# Fitting an antibody to a bacterial lactate dehydrogenase

A methionine sits in a loop between a helix and a strand, its greasy side chain right next to a charged aspartate. That loop belongs to our target, a sequence listed as a bacterial lactate dehydrogenase, possibly just one domain of it.

Target: MDVLLGQIREGLDYLTIQGKKVNKIKMNPNIFEKMTNKLMDVEVSDGAITVFGITIEADKNIEVYAFVMDEVT

Starting antibody Fv: VH: EVQLVESGGGLVQPGGSLRLSCAASGFTISKYFMHWVRQAPGKGLEWVARIILSFYLTRYADSVKGRFTISADTSKNTAYLQMNSLRAEDTAVYYCSRLLLRSNQGIDVWGQGTLVTVSS VL: DIQMTQSPSSLSASVGDRVTITCRASQDIKKYLAWYQQKPGKAPKLLIYSADTLESGVPSRFSGSRSGTDFTLTISSLQPEDFATYYCQQANINGGTFGQGTKVEIK

The predicted pose of the binder on its target:
Amino acid sequence: MDVLLGQIREGLDYLTIQGKKVNKIKMNPNIFEKMTNKLMDVEVSDGAITVFGITIEADKNIEVYAFVMDEVT
Amino acid sequence: EVQLVESGGGLVQPGGSLRLSCAASGFTISKYFMHWVRQAPGKGLEWVARIILSFYLTRYADSVKGRFTISADTSKNTAYLQMNSLRAEDTAVYYCSRLLLRSNQGIDVWGQGTLVTVSS
Amino acid sequence: DIQMTQSPSSLSASVGDRVTITCRASQDIKKYLAWYQQKPGKAPKLLIYSADTLESGVPSRFSGSRSGTDFTLTISSLQPEDFATYYCQQANINGGTFGQGTKVEIK
């Protein structure tokens, strides 16, 4: 799980350098539960669960997680 | 006003069942982490179960696993605790509760509790 | 599971006294500890979260501190309304363990 959190952090940093804005992270509920043993600072704000300031949304059809970026305007 | 109101407690024989309800007002339960905490007469607080509605995730204390089921009906803004195979040691006041804005900030809203007595 | 051990189990004190209650975690829980006050016949009330942050509306005479796995609740000048039972809890969305409680009685 520490490796997973590191990968998410690195992916967010990479996308930011590319000029992209991550809107949310879709995550498998089982993966989220395992991750929460490491994330004591999970936040609930305006009905949203966030990690690293990014909204996490449950998705049973995703094996692990996926970044969702803002659409191109 | 933010409020939780428990109901459904009462006297039941060992091996019996009860369903507790926790009606919420002033906030939407689907946006929070909901817990049940119990307190046996003259004893301390014991965490029982929690549900994360947005992720469909439930978790139970070992003492109740397999016997109790936490659930919710978001259309009624109400959480539930189904208690089966009740034992004398399940006798307690049962509190419904809500975590504060962050998961590590503790429980900021408690109901007044409902008494469950399991006795022959 | 994490065990939370409170001490003392009870204490007697006078109005104006400085009161200290301790809670020890069996494992590292970082700063993720909450303190609650419970009066007879009432539900618990959150006093302190994240080891040392006061909940809104809690008097400044209450304070919390952490040293490793040892946590302390301090009441700097005990008031009549502070006679209650106090609990610590490892605060966790996956369910947290409570200490066994400390009853504060008037001398």

Every structure and binding effect here is computed, and none is measured. HC and LC mark the antibody's heavy and light chains, each numbered sequentially; unmarked residues are the target's. Each candidate is compared with the parent, the best design so far.

## The light chain's third loop

The starting design has no reliable pose, so the first mutation, LC p.Asn94Lys, replaces a residue with no known partners. This candidate is predicted to be a weaker binder than the parent. It finds no reliable pose either, leaving the drop unexplained.

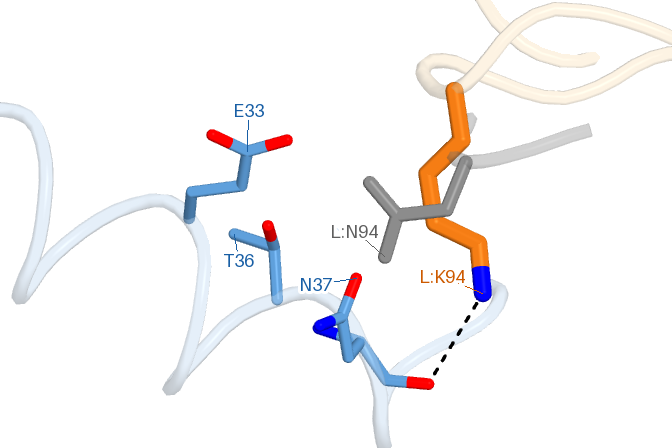
LC p.Asn94Lys near Glu33, Thr36 and Asn37, with the old side chain gray, the new one orange and the target blue. Throughout, dashed lines are the polar contacts of just the one model drawn; some don't hold up in repeat predictions, and the text doesn't count them.

LC p.Gln90Ile also changes a residue whose contacts are unknown. Binding holds steady in the model. The isoleucine only grazes Met40, and the parent stays.

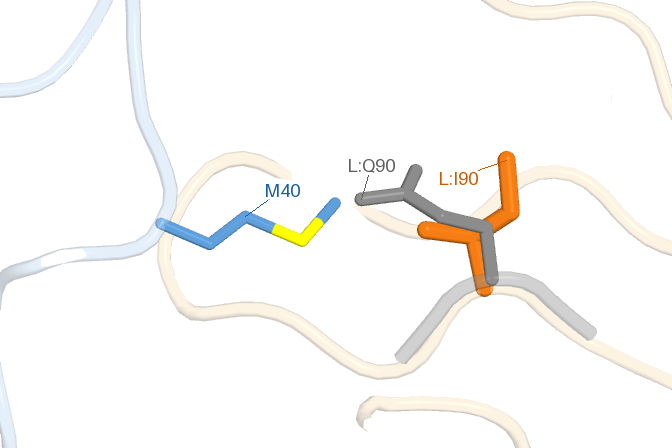
LC p.Gln90Ile near Met40, with the old binder laid onto the new pose.

## CDR-H2 and the helix

HC p.Phe55Tyr and HC p.Leu57Met arrive together, again with no earlier contacts to go on. The target is expected to be bound better, and this candidate becomes the parent. HC Tyr55 rests against Phe32, Ala48, Ile49 and Ile56, and hydrogen-bonds to the backbone of both isoleucines. HC Met57 lies against Phe32 and Glu33. Tyrosine plausibly suits a greasy patch edged with free backbone groups, though the two mutations share the credit.

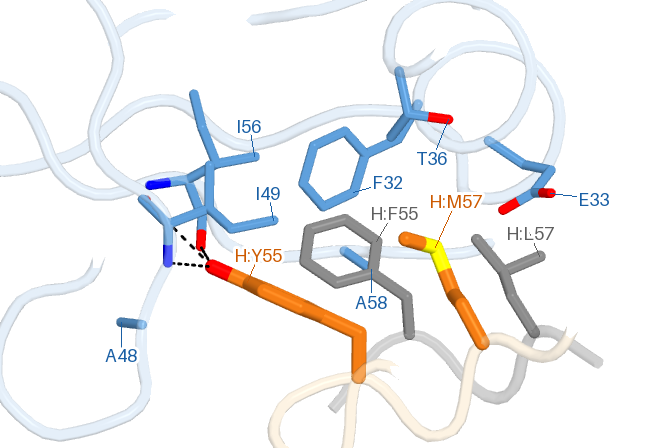
HC p.Phe55Tyr and HC p.Leu57Met with Phe32, Glu33, Ala48, Ile49 and Ile56.

HC p.Arg59Ile replaces an arginine that forms a salt bridge with Glu33 and hydrogen-bonds to its backbone and to Asn37. The variant is a weaker predicted binder. Isoleucine merely brushes Asn37, and the bridge from HC Arg50 to Glu33 also goes. Despite new contacts at Asp46, Gly47 and Thr36, this polar helix face seems to need a charged hydrogen-bond donor.

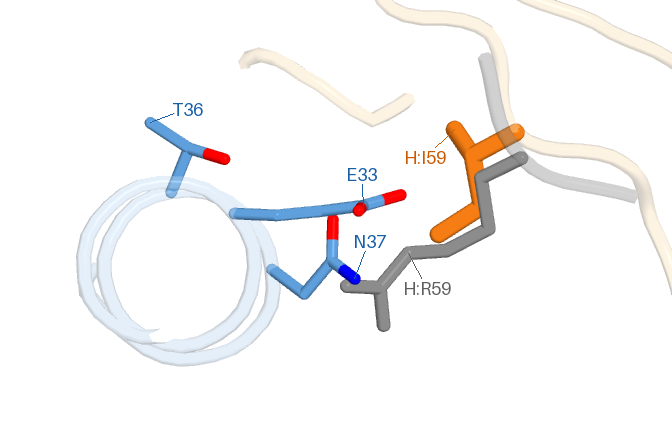
HC p.Arg59Ile beside Glu33, Thr36 and Asn37.

## Around the strand at Val42

HC p.Lys31Met removes a salt bridge to Asp46, while LC p.Ile93Ala shortens a side chain resting on Thr36. Modelled binding drops. The methionine leans on Asp46 without balancing its charge, the alanine hardly reaches Val42, and HC Arg50 and HC Arg59 lose their bridges to Glu33. Either mutation could be responsible.

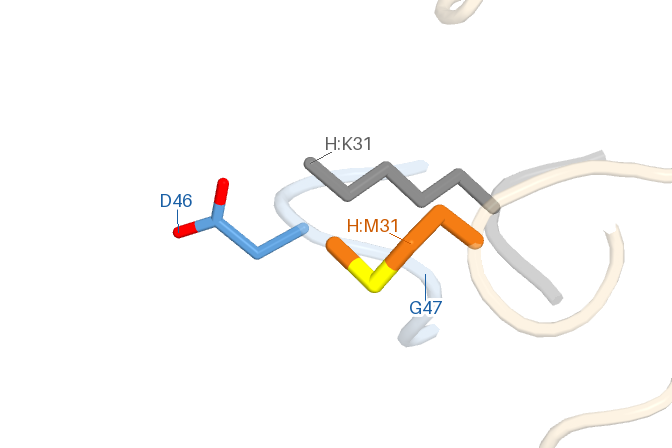
HC p.Lys31Met beside Asp46 and Gly47.

HC p.Leu100Ala trims a CDR-H3 residue with no lasting target contact. Afterward, the target is predicted to be bound better, and this is the new parent. The alanine makes no lasting contact either, but HC Asn104 trades a hydrogen bond to the Met40 backbone for one to Asp41. The benefit is probably indirect, perhaps through how the loop settles.

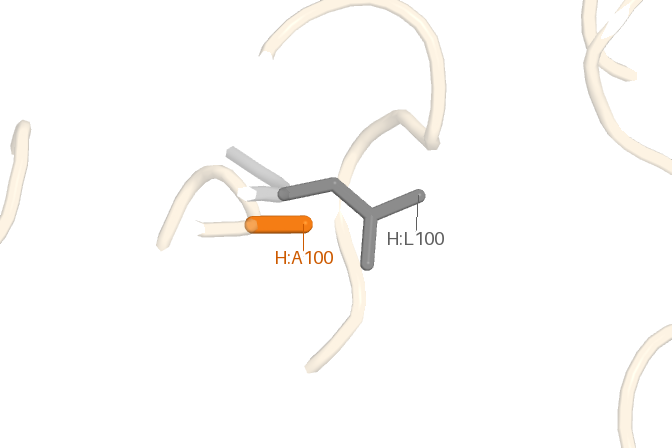
HC p.Leu100Ala, with no target residue close enough to draw.

LC p.Ile93Leu reshapes a side chain that sits against Thr36 and Val42. The variant is computed to be an equally effective binder. Leucine keeps those partners and adds Leu39, while LC Tyr32 gains a hydrogen bond to Asp41. The patch apparently accepts either shape, and the parent is unchanged.

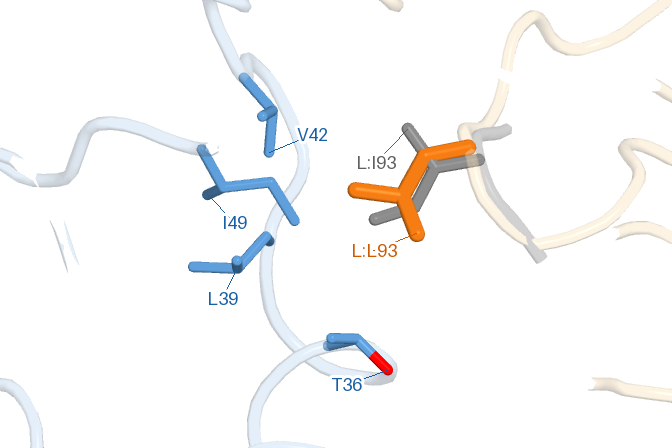
LC p.Ile93Leu among Thr36, Leu39, Val42 and Ile49.

LC p.Ile93Leu returns at the same Thr36 and Val42 patch, now with HC p.Leu99Ser, at a position with no steady target contact. Binding falls, per the model. LC Leu93 now meets Thr36 and Ile49, the serine gains no partner, and HC Leu101 loses its packing against Val44. Since the LC mutation alone is neutral, suspicion falls on the serine: HC Leu99 may brace CDR-H3.

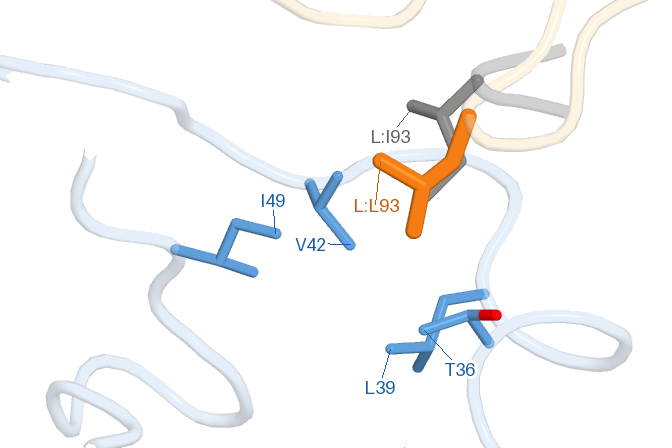
LC p.Ile93Leu with Thr36, Leu39, Val42 and Ile49.

HC p.Leu99Ser is next paired with HC p.Gln105Leu; neither original residue holds on to the target. The prediction is far worse binding than the parent's. No dependable pose remains. Swapping polar and greasy character at these positions may disturb the loop's shape, but contacts cannot confirm that.

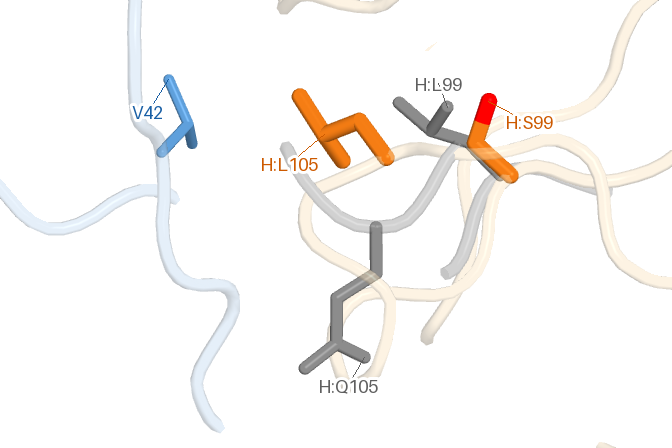
HC p.Gln105Leu and HC p.Leu99Ser near Val42, with the variant laid onto the earlier design's pose.

## Across the helix and strands

HC p.Phe33Met, HC p.Arg59Tyr and LC p.Tyr32Gly come together. The HC phenylalanine covers Val42, Val44 and Ile49, the arginine bonds to Glu33, Thr36 and Asn37, and the LC tyrosine lies against Met40 and Asp41. This variant is a much weaker predicted binder. The model cannot place it reliably, and with so many contacts at stake, no single mutation can be blamed.

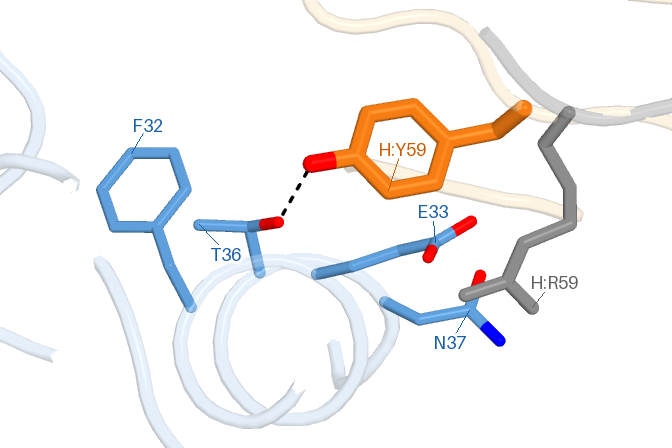
HC p.Arg59Tyr near Phe32, Glu33, Thr36 and Asn37.

Another candidate combines HC p.Tyr55Ile, HC p.Ser103Arg and LC p.Ala91Leu. The tyrosine occupies the patch by Phe32, Ile49 and Ile56, the serine nestles against Val42 and bonds to its backbone, and the alanine skims Met40. Computed binding drops sharply. Again the pose is uncertain. Isoleucine lacks tyrosine's hydroxyl, and the two larger side chains may crowd the interface, but these effects cannot be separated.

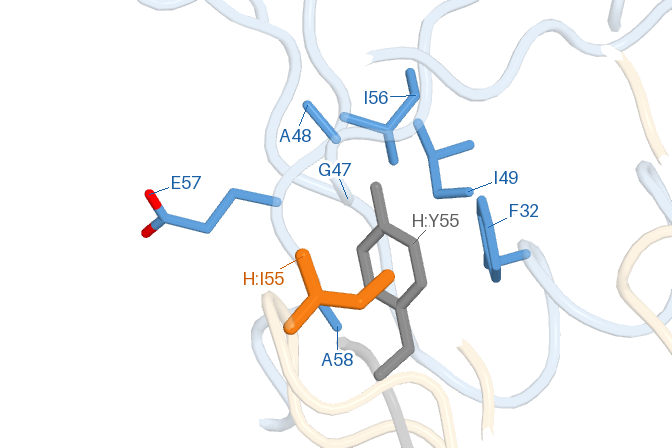
HC p.Tyr55Ile with Phe32, Ala48, Ile49 and Ile56.

## CDR-L1, Met40 and the wider interface

LC p.Asp28Phe, at a residue just within reach of Met40, accompanies HC p.Leu99Ser, at one with no steady contact. The target is expected to be bound far worse. The phenylalanine still only grazes Met40, and the serine finds no partner. The pose shifts, bringing HC Tyr56 onto Pro29 and Ala58 but breaking the bridges from HC Lys31 to Asp46 and HC Arg50 to Glu33. The new packing seems a poor exchange.

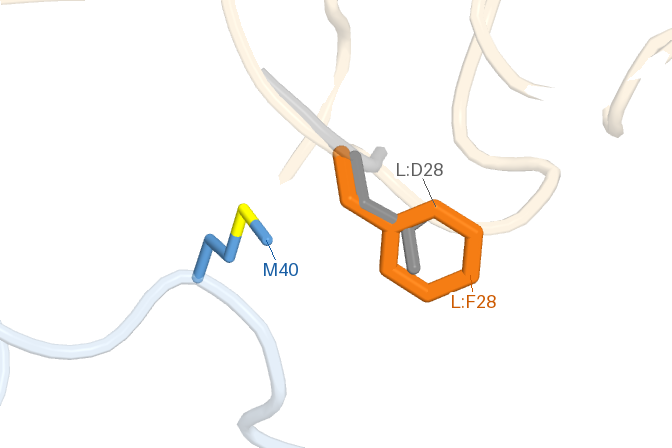
LC p.Asp28Phe near Met40, with the old binder laid onto the new pose.

HC p.Arg59Tyr revisits the arginine bonded to Glu33, Thr36 and Asn37, alongside LC p.Asp28Val at the fringe of Met40. The variant is predicted to be a far weaker binder. Tyrosine keeps only the Thr36 hydrogen bond, and valine gains nothing. The pose moves and the same HC Lys31 and HC Arg50 bridges break, although LC Lys30 gains one to Asp41. Losing the charge opposite Glu33 probably contributes.

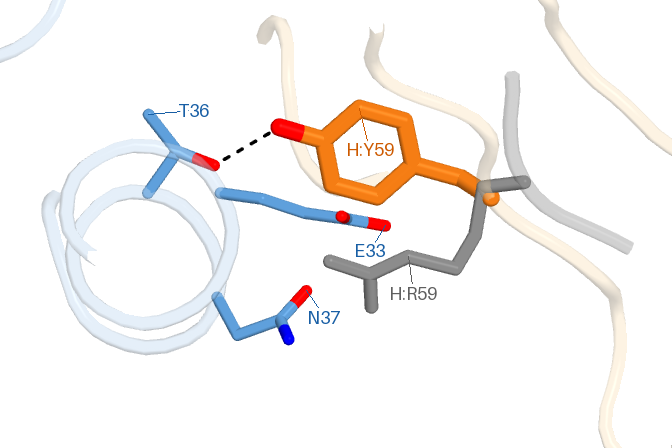
HC p.Arg59Tyr beside Glu33, Thr36 and Asn37.

HC p.Thr58Tyr, HC p.Arg59Asn and LC p.Lys30Met change that arginine again, plus a threonine skimming Glu33 and a lysine skimming Met40. Binding falls steeply in the model. The methionine settles against Met40 and Asp41, but the tyrosine only brushes Glu33 and the asparagine scarcely reaches Asn37. The pose shifts and those bridges go again, suggesting that a short, neutral donor cannot stand in for arginine.

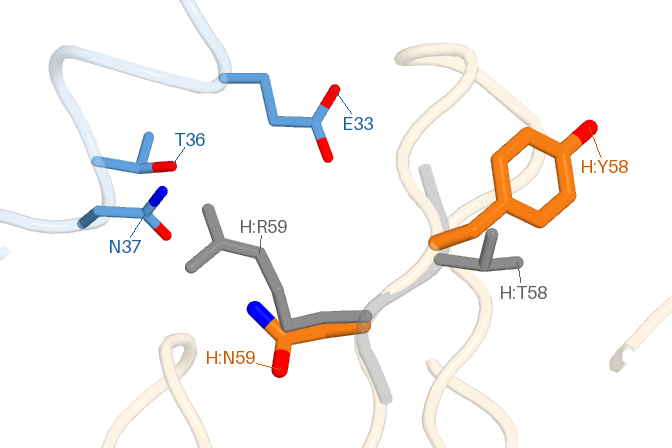
HC p.Arg59Asn and HC p.Thr58Tyr near Glu33, Thr36 and Asn37.

HC p.Phe33Ile, LC p.Tyr32Asn and LC p.Ile93Leu replace the ring covering Val42, Val44 and Ile49, the ring against Met40 and Asp41, and the isoleucine on Thr36 and Val42. The target is predicted to be bound better, making this the new parent. HC Ile33 keeps only Val44, LC Asn32 hydrogen-bonds to the Met40 backbone, and LC Leu93 adds Leu39. The leucine is neutral alone, so the smaller side chains or the combination may improve the fit.

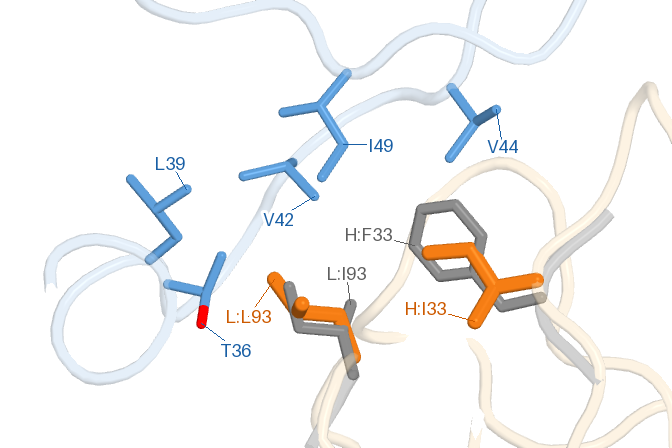
LC p.Ile93Leu and HC p.Phe33Ile with Thr36, Leu39, Val42, Val44 and Ile49.

## The whole interface

That candidate is the best overall, carrying HC p.Phe33Ile, HC p.Phe55Tyr, HC p.Leu57Met, HC p.Leu100Ala, LC p.Tyr32Asn and LC p.Ile93Leu. It is predicted to bind far better than the start, with moderate confidence in its interface.

Final design: VH: EVQLVESGGGLVQPGGSLRLSCAASGFTISKYIMHWVRQAPGKGLEWVARIILSYYMTRYADSVKGRFTISADTSKNTAYLQMNSLRAEDTAVYYCSRLALRSNQGIDVWGQGTLVTVSS VL: DIQMTQSPSSLSASVGDRVTITCRASQDIKKNLAWYQQKPGKAPKLLIYSADTLESGVPSRFSGSRSGTDFTLTISSLQPEDFATYYCQQANLNGGTFGQGTKVEIK

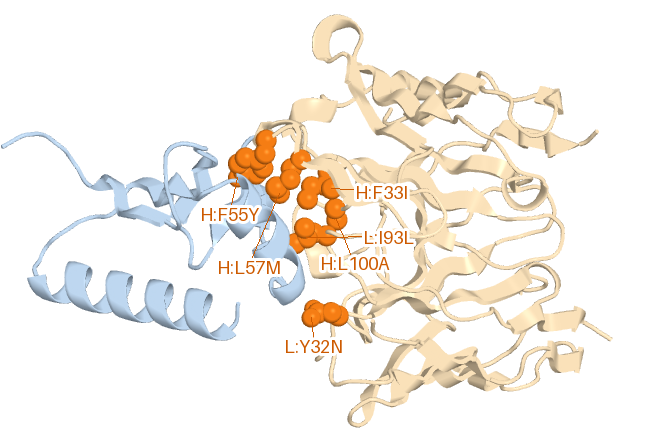
The final complex, with the target pale blue, the binder pale orange and side chains that differ from the start as orange spheres.

The predictions favor positive charges opposite the target's acids: HC Arg50 and HC Arg59 at Glu33, HC Lys31 at Asp46, and HC Arg102 at Asp41. They favor a ring with a hydroxyl at HC 55, with methionine at HC 57, for the patch around Phe32, Ile49 and Ile56. HC Leu101 and HC Ser103 pair with the backbone of Val44 and Val42, and the small HC Ala100 appears to help indirectly. Medium aliphatic side chains suit HC 33 and LC 93, while Met40 takes packing from LC Ile29 and a backbone hydrogen bond from LC Asn32.

The clearest thing to avoid is a neutral residue at HC 59, which accompanies weaker predicted binding every time it appears. Serine at HC 99 and greasy residues at LC 28 also look unfavorable, though neither is tested alone. Above all, the predictions discourage trading this site's salt bridges for extra packing.